How does a binder grip a surface that is partly greasy, partly acidic and partly bare backbone? That was the problem posed by a carboxypeptidase regulatory-like domain-containing protein from Pirellulaceae, where the site spanned several strands, a bit of helix and a long loop. Nothing here went through an assay: every structure and every effect on binding was predicted by a model.

The target sequence: MPTIHPAFRITAFTNTAATFLLLVSAIGCGDSLPSYEMVPVSGVVNLDGAPVANANLVFYSETLPRAFATTDNSGTFQLETPQYGEGIPEGSYLVQIQSSDQTIDSQSGKSVSIPIVYGENGIEVITISSDGEKTFTFDLKSRPKKGDYVSENSMAEA

The starting binder, a nanobody: QVKLEESGGGSVQAGGSLRLSCAASGHTSSPHMMGWFRQVPGKEREGVARILVGFGRTWYADSVRDRFTISQDNAKNTVYLQMNSLKLEDTAIYYCTLFEQGKKRGEKGKTVWGQGTQVTVSS

This is the structural model for those sequences.
């Protein structure tokens, strides 16, 4: 199995997170896994004020194991890290959230789409530590503005 | 206090290339973005290219897309702007910038500006 290098990196960042999850289950073995202090992390995803079911989250890192979650019917998620179980290693992560054809507004039951910028650009960078915040609310907008996601303008002239 | 050291500016004929460098010192390991703005005297500054350091996400102004490439060297806290196929309209003062996120989630970040370096493109 070919090793996944930084090529998974910049150009495939937003798409690779979702695809990589599906593909990684088939990769070959390393001799041992690094040990990390795992931090339990949970939260809620809203779109325009309403919880969103079946939204997919990725906490992305180039150097640390990535964590994943899918929101339940209440819009609630709990992170898991493949091969490590519940939680996520301490570190900094770019938070990405994407919808699928199963994603719904929990209040109305209607199908909704999360704007692609929240997956492609990501929402924000969050630093996880054992003594820090462990429960997060992500308030997304169906019509996001500058500053609602990581972009060239989110950090200009603050 | 974060400081930015810029280099690589100068004069070049249209169609030529230049590479700008910006080294950051004194900054923390907090999440940050680096890049360049440019300013023609009498006009407003415009964003040229930005990179989310350590995550590889990049953004370009439409006017430079496919001609300019921003890249990073995390070991040296340095970013580079490779400017190819330079045009007369690329003549400007180029400012390296660093925006650092606040230490606590939701706090305002801080922006640091370099001294600026002149890029002049002649026919």
């Amino acid at each position: 199995m070919p090793t996944i290098h930084p090529a998974f990196r910049i150009t495939a960042f937003t798409n690779t997170a979702a695809t990589f999850l599906l593909l990684v289950s088939a990769i070959g073995c390393g001799d041992s896994l690094p040990s990390y202090e795992m931090v339990p992390v949970s939260g809620v995803v809203n779109l325009d004020g309403a919880p969103v079911a079946n939204a997919n989250l990725v906490f992305y890192s180039e150097t640390l194991p990535r964590a994943f979650a899918t929101t339940d019917n209440s819009g609630t998620f709990q992170l898991e890290t493949p091969q490590y179980g519940e939680g996520i290693p301490e570190g900094s992560y770019l938070v990405q959230i994407q919808s699928s054809d199963q994603t719904i507004d929990s209040q109305s039951g209607k199908s909704v789409s999360i704007p692609i910028v929240y997956g492609e650009n990501g929402i924000e960078v969050i630093t996880i530590s054992s003594d820090g915040e462990k429960t997060f609310t992500f308030d997304l907008k169906s019509r996001p503005k500058k500053g609602d996601y990581v972009s060239e303008n989110s950090m200009a002239e603050a | 206090q974060v400081k930015l050291e810029e280099s690589g500016g100068g004069s070049v004929q249209a169609g030529g290339s230049l590479r700008l460098s910006c080294a950051a010192s004194g900054h923390t390991s907090s999440p940050h973005m680096m890049g360049w703005f440019r300013q023609v005297p009498g006009k407003e500054r415009e964003g040229v290219a930005r990179i989310l350091v350590g995550f590889g996400r990049t953004w370009y102004a439409d006017s430079v897309r496919d001609r300019f490439t921003i890249s990073q060297d995390n070991a040296k806290n340095t970013v580079y702007l490779q400017m190819n196929s330079l045009k007369l309209e690329d003549t400007a003062i180029y400012y390296c910038t660093l925006f650092e996120q606040g230490k606590k989630r939701g706090e305002k970040g801080k922006t640091v500006w370099g001294q600026g370096t002149q890029v002049t493109v002649s026919s």

Numbering runs sequentially along each chain, with no antibody scheme.

At the outset, the binder's Pro31 in CDR1 and Leu52, Phe55 and Arg57 in CDR2 covered the target strands around Leu94 and Val125. Binder Met33, Arg50, Trp59 and Phe99 met the target loop running from Val150. In CDR3, Gln101 hydrogen-bonded to the backbone of target Val125, and Arg105 paired with target Glu124 and Glu133. Each design was made from the best so far, which I call the reference.

## Design 1: F55S and R57Y

After F55S and R57Y, predicted affinity fell far below that of the starting reference. Binder Phe55 had lain against target Tyr60, Ser92, Tyr93, Leu94 and Val125, with Arg57 also against Leu94. The variant could not be placed reliably. Losing that hydrophobic cover is a plausible cause, though the replacements cannot be judged separately.

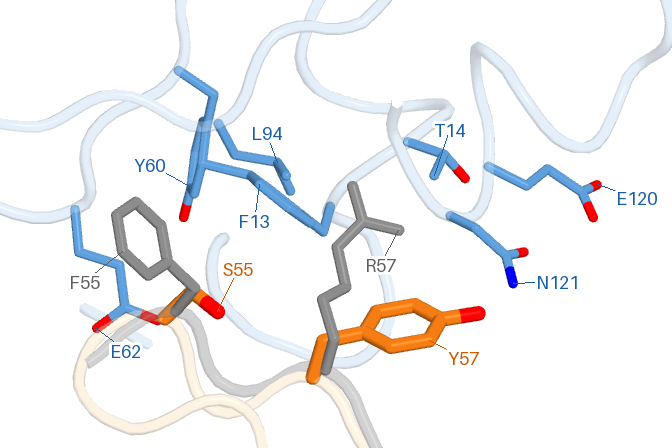
F55S and R57Y laid onto the earlier design's pose, with old side chains gray, new ones orange and target residues, including Tyr60, Leu94 and Asn121, blue. The close-ups each come from a single predicted structure, whose polar contacts are dashed; the text follows the consensus of the predictions, so the two can differ.

## Design 2: G106H

Benchmarked against the reference, G106H ranked higher for predicted binding. This CDR3 glycine had made no lasting contact, whereas histidine grazed target Glu124, and neighbouring binder Arg105 gained a hydrogen bond to the backbone of target Thr137. The benefit may therefore have come partly from settling the loop. G106H was carried forward.

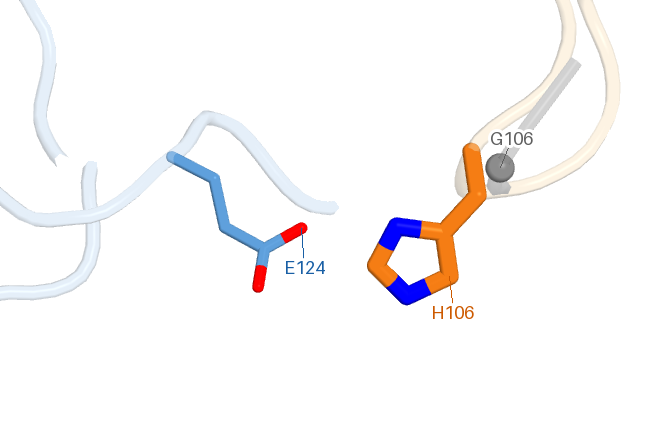
G106H beside target Glu124.

## Design 3: R57Q

When R57Q was introduced, modelled binding weakened. In CDR2, glutamine gave up arginine's contact with target Leu94, leaned on Asn121 and hydrogen-bonded to the backbone of Glu120 and Asn121. New hydrogen bonds need not pay, since polar groups must first shed water, and arginine's longer nonpolar stem may have been worth more. The reference stood.

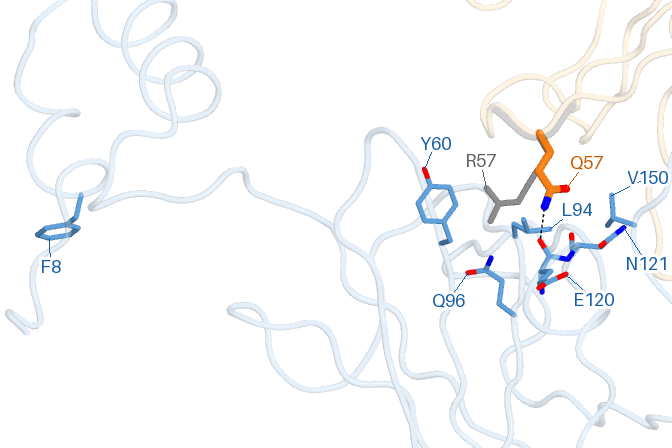
R57Q with target Leu94, Glu120 and Asn121.

## Design 4: M33I

In terms of predicted binding, M33I made the binder inferior to the reference. Both side chains reached from CDR1 to target Met155, so the contacts do not explain the loss. Perhaps isoleucine, which branches near the backbone, fitted less comfortably than flexible methionine. Met33 stayed.

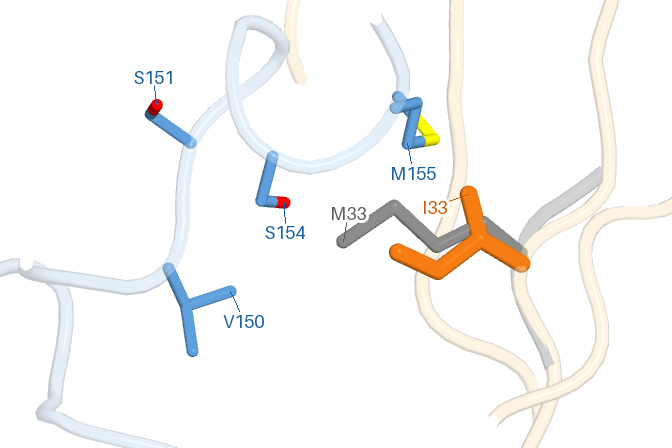
M33I near target Val150 and Met155.

## Design 5: G109S

For this binder, G109S hindered computed binding. The CDR3 glycine had only brushed target Ala158, yet the serine variant had no dependable placement. Glycine allows backbone shapes that other residues resist, and the loop may have needed one. The replacement was dropped.

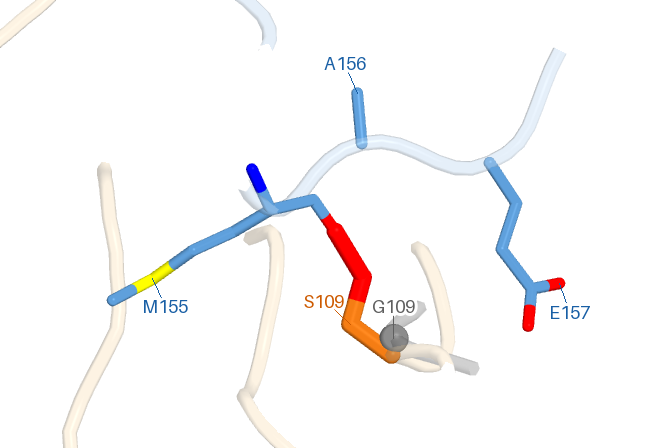
G109S with target Met155, Ala156 and Glu157.

## Design 6: R57K and W59F

With R57K and W59F, the affinity forecast went up. In CDR2, lysine kept the contact with target Leu94, while phenylalanine retained tryptophan's contacts with target Val150, Ser151 and Glu152 and added Asn121. The backbone of binder Gly47 also gained a hydrogen bond to target Asn153. A smaller ring may have fitted better between helix and loop, but the credit belongs to the pair, and both entered the reference.

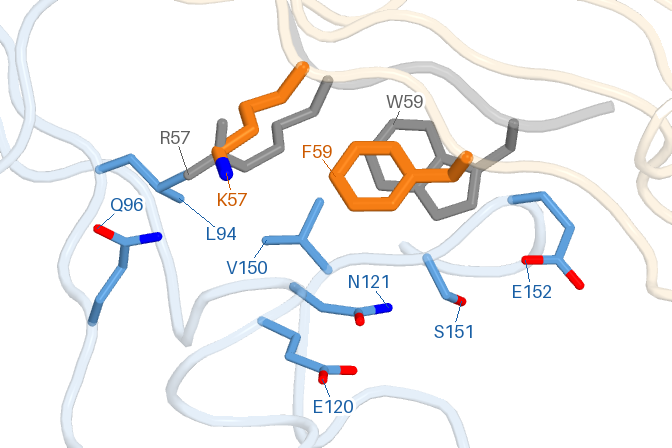
R57K and W59F among target Leu94, Asn121, Val150 and Glu152.

## Design 7: M33I

Following M33I on this newer reference, predicted affinity decreased sharply. Binder Met33 now reached target Val150 as well as Met155, and isoleucine kept only Met155. Binder Leu52 shifted from target Val125 to Val150, while binder Arg105 picked up target Phe138. The shorter side chain may have left a gap that drew Leu52 off the strand. Methionine was retained.

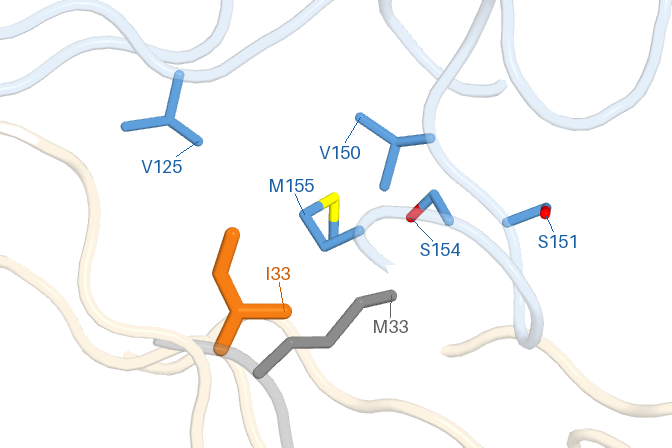
M33I with target Val125, Val150 and Met155.

## Design 8: P31H and T111V

Set against the reference, P31H with T111V ranked far lower for modelled binding. In CDR1, histidine kept proline's contact with target Val125, added Ser92 and hydrogen-bonded to Thr127. In CDR3, valine still skimmed target Met155 but no longer Ala156. Meanwhile, binder Gly47 lost target Asn153, and binder Phe59 lost target Asn121. Local gains may have cost the wider fit, and neither replacement was kept.

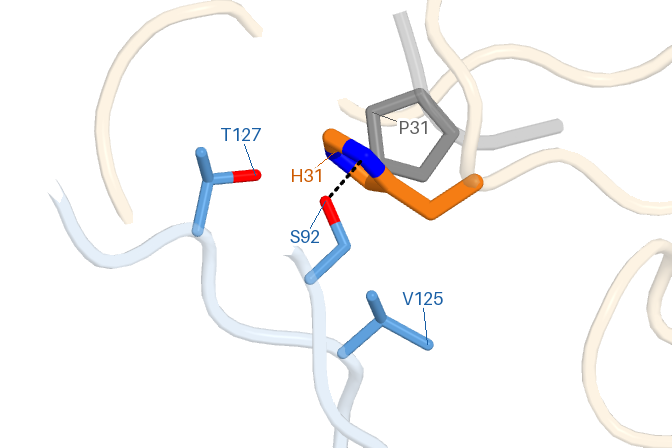
P31H facing target Ser92, Val125 and Thr127.

## Design 9: P31S and F59M

Once P31S and F59M were introduced, binding was expected to weaken greatly. Serine lost proline's contact with target Val125 and only grazed Ser92, while methionine kept the ring's loop contacts but lost target Asn121. Binder Leu52 also left target Val125 for Val150, and binder Arg50 stopped resting against target Glu152. Uncovering Val125 may have outweighed a new contact between binder Trp113 and target Ala158. The reference was unchanged.

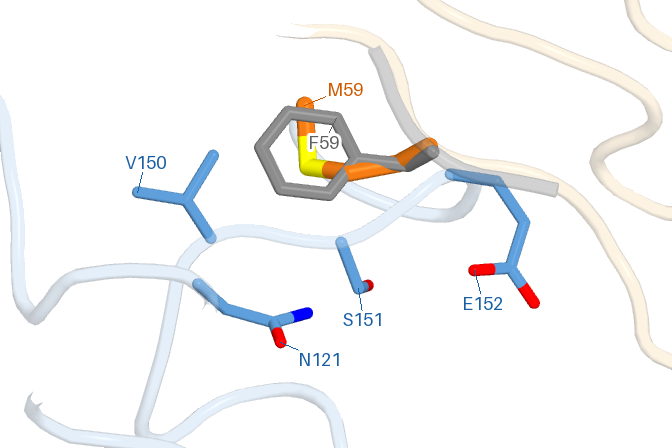
F59M with target Asn121, Val150, Ser151 and Glu152.

## Design 10: H32S and F99T

As far as computed binding went, H32S and F99T made the binder superior to the reference. In CDR1, serine lightly touched target Met155, where histidine had held no steady contact. In CDR3, threonine kept phenylalanine's contact with Met155 and added Ala156. Binder Leu52 and Gln101 also closed on Met155, and binder Met33 reached target Glu152, although contacts with target Leu94, Asn121 and Asn153 were lost. Together, the smaller residues may have let the target loop nestle closer. Both were carried forward.

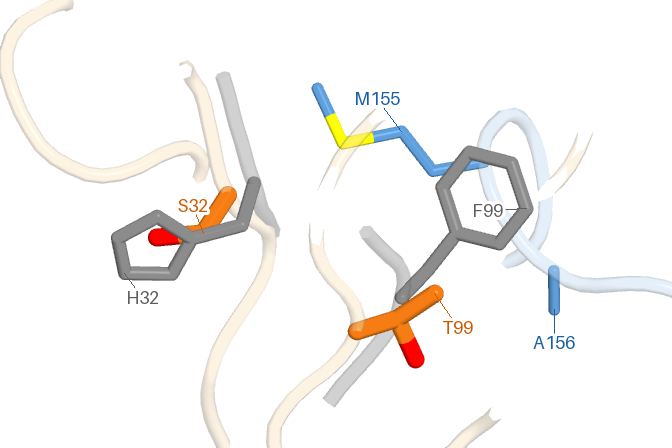
H32S and F99T beside target Met155 and Ala156.

## Design 11: F55H and K110Y

Here, F55H with K110Y severely hindered predicted binding. Binder Phe55 had covered the target patch around Leu94 and Val125, while Lys110 in CDR3 had scarcely reached target Glu157. No trustworthy arrangement emerged for the variant. A polar ring may suit that patch poorly, though the tyrosine could share the blame. Both were discarded.

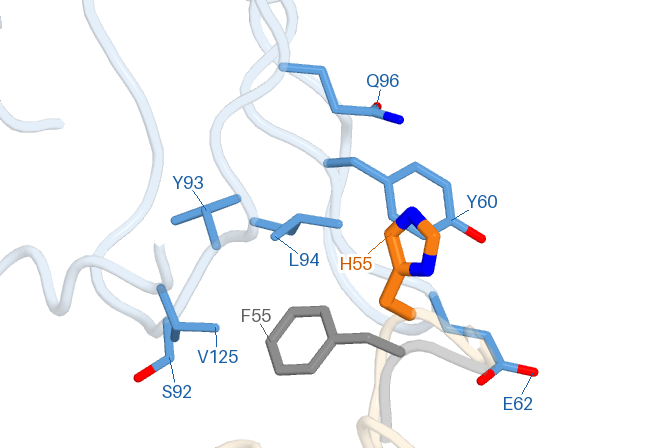
F55H with target Tyr60, Leu94 and Val125.

## Design 12: K57L

For K57L, the affinity prediction came back essentially flat. Lysine had lain on target Leu94 and hydrogen-bonded to the backbone of Glu120; leucine instead met target Asn121 and Val150. The exchange seemed even, suggesting that this CDR2 position did not require a positive charge. The reference kept lysine.

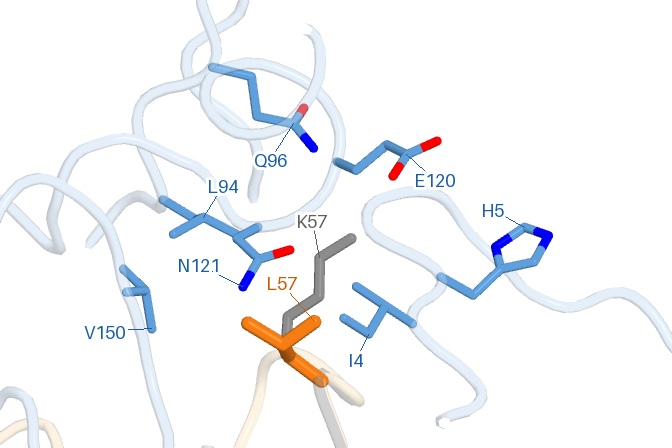
K57L among target Leu94, Glu120, Asn121 and Val150.

## Design 13: F55M

Following F55M, modelled affinity increased over the reference. Methionine gave up target Tyr60 but kept Ser92, Tyr93, Leu94 and Val125. Around it, binder Gly54 gained a backbone-to-backbone hydrogen bond with target Glu62, binder Leu52 regained target Leu94, and binder Lys57 moved from Leu94 to Asn121. A flexible, still hydrophobic side chain probably let CDR2 settle while keeping the patch covered. F55M joined the reference.

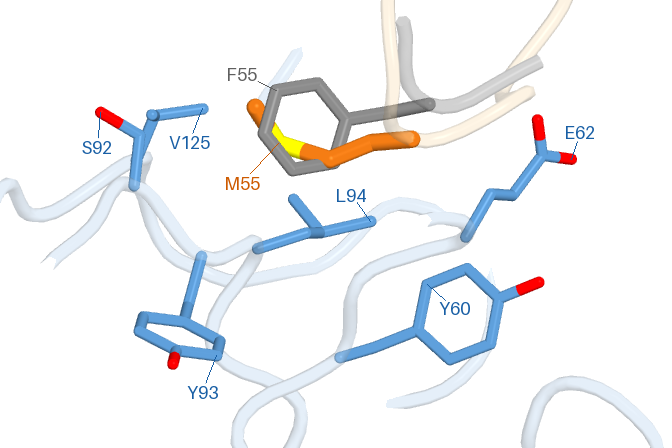
F55M with target Tyr60, Glu62, Leu94 and Val125.

## Design 14: R105K

Compared with the reference, R105K ranked lower for predicted binding. Arginine had formed salt bridges with target Glu124 and Glu133 and rested on Phe136; lysine held nothing steadily. Elsewhere in CDR3, His106 and Gly109 lost hydrogen bonds to target Glu124 and Glu157, respectively. Charge alone was apparently insufficient, perhaps because arginine's broad, flat guanidinium can span separate carboxylates. Arg105 stayed.

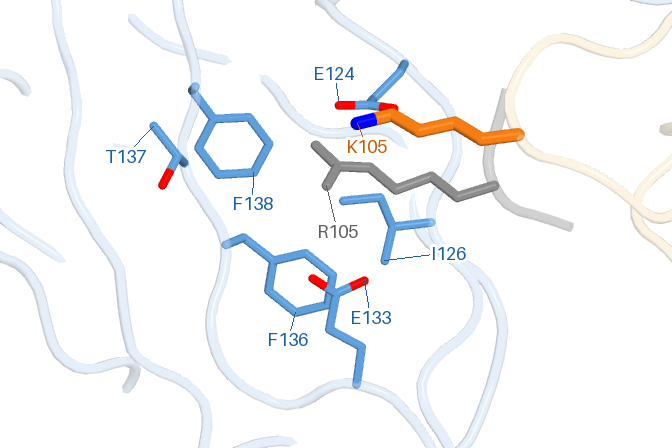
R105K near target Glu124, Glu133 and Phe136.

## Design 15: R50Y and G109T

When R50Y and G109T went in, computed binding weakened drastically. Arg50 in CDR2 had hydrogen-bonded to the backbone of target Glu152, and binder Gly109 had paired backbone to backbone with target Met155 and Glu157. The variant's position was too uncertain to read new contacts, but either replacement could have disturbed this hold on the loop. Neither was adopted.

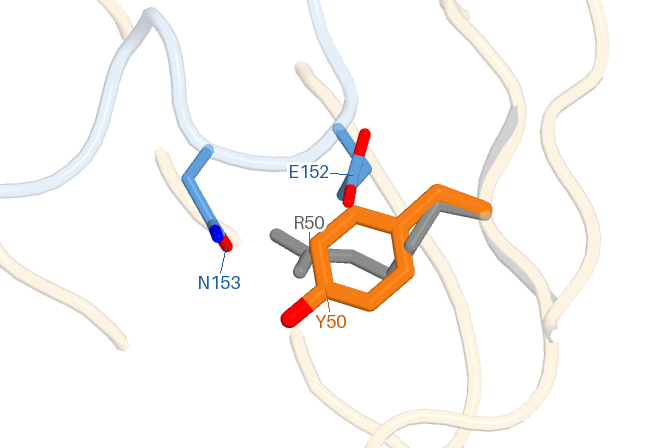
R50Y laid onto the earlier design's pose, beside target Glu152 and Asn153.

## Design 16: P31T and S32F

In expected binding, P31T with S32F left the binder below the reference. These CDR1 positions kept their contacts, 31 against target Val125 and 32 lightly on Met155. However, binder Met55 lost target Val125 and binder Leu52 lost target Leu94, while binder Gly56 and Gln101 gained target Glu62 and Val125, respectively. Added bulk may have nudged CDR2, but such mixed changes give no clear cause. The reference held.

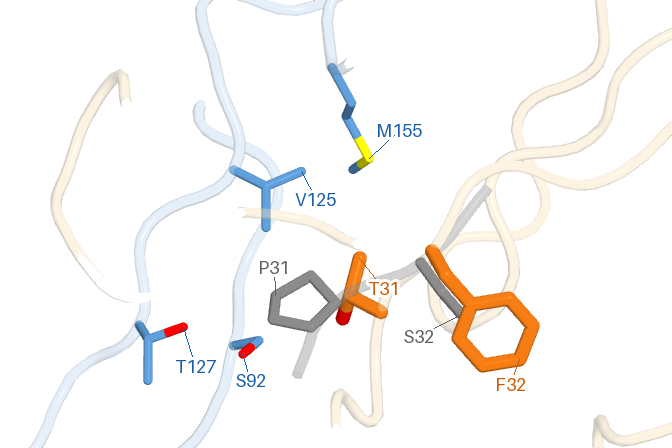
P31T and S32F with target Ser92, Val125, Thr127 and Met155.

## Design 17: H106Y and G109R

For this nanobody, H106Y with G109R hampered modelled binding. Tyrosine merely brushed target Glu124, to which histidine had hydrogen-bonded, while arginine preserved glycine's backbone bonds to target Met155 and Glu157. Binder Arg105 lost its salt bridge to target Glu133, and despite gains nearby, binder Leu52 and Met55 lost target Leu94 and Val125, respectively. A looser hold on the acidic patch may have contributed. Both replacements were left behind.

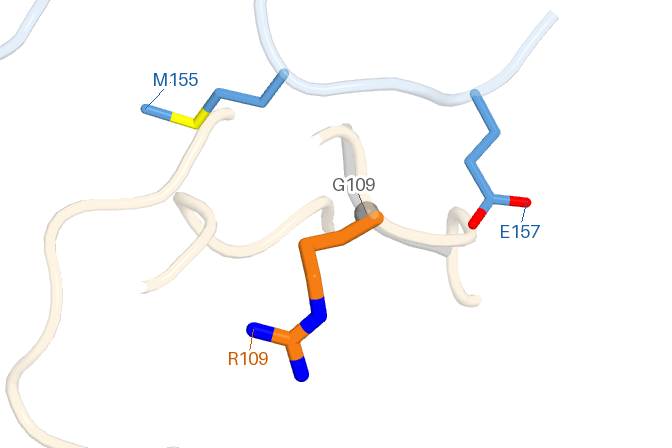
G109R alongside target Met155 and Glu157.

## Design 18: R105Y and T111S

With R105Y and T111S, the affinity forecast went steeply down. Tyrosine lay against target Glu124 but lacked arginine's salt bridges and its contact with Phe136. Serine swapped a faint touch on target Ala156 for one on Glu157. Binder Lys108 and Gly109 also lost hydrogen bonds to the target backbone at Ser154 and Met155. The missing charge is a likely contributor, though it was not isolated. The reference remained.

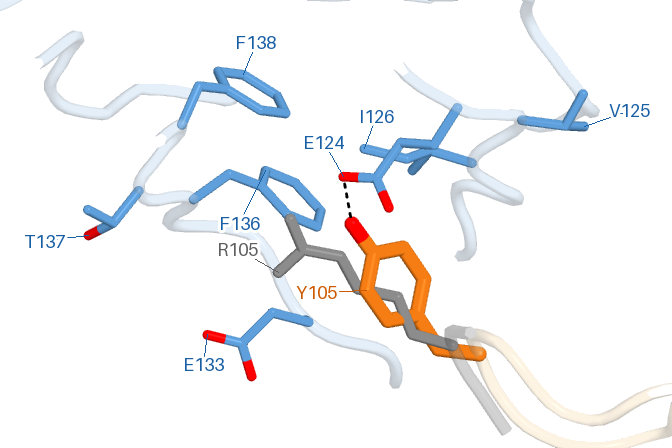
R105Y with target Glu124, Glu133 and Phe136.

## What this target wants

The best design combined H32S, F55M, R57K, W59F, F99T and G106H. It ranked far above the start for predicted binding, with a confidently modelled interface.

Its sequence: QVKLEESGGGSVQAGGSLRLSCAASGHTSSPSMMGWFRQVPGKEREGVARILVGMGKTFYADSVRDRFTISQDNAKNTVYLQMNSLKLEDTAIYYCTLTEQGKKRHEKGKTVWGQGTQVTVSS

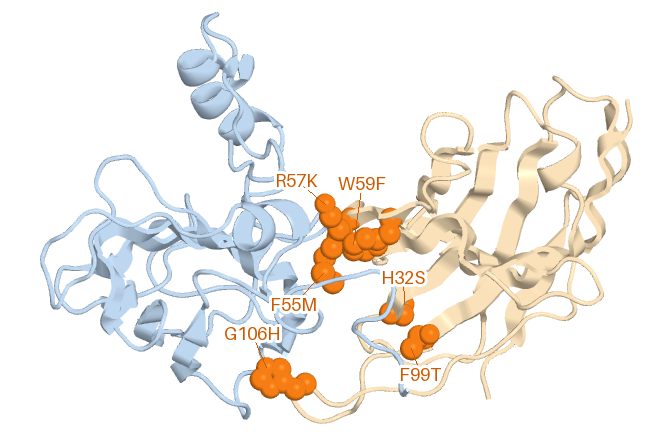
The whole final complex, with the target pale blue, the binder pale orange and side chains that differ from the start as orange spheres.

Over the target strands at Leu94 and Val125, the predictions favored hydrophobic cover from binder Pro31, Leu52 and position 55, where methionine outdid phenylalanine. At binder position 57, lysine and leucine served about equally, whereas glutamine fell short of arginine.

At the target's acidic Glu124 and Glu133, they favored arginine specifically at binder position 105, with a hydrogen-bonding histidine at 106.

Along the target loop from Val150 to Glu157, they favored flexible Met33 and aromatic Phe59 on the binder, small residues at 32 and 99 as a pair, and hydrogen bonds to the target backbone from binder Arg50, Lys108 and Gly109.

They argued against isoleucine at binder position 33, lysine at 105 and serine at 109. Less directly, because the replacements came in pairs, they also discouraged polar residues at 55 and giving up Pro31 or Arg50.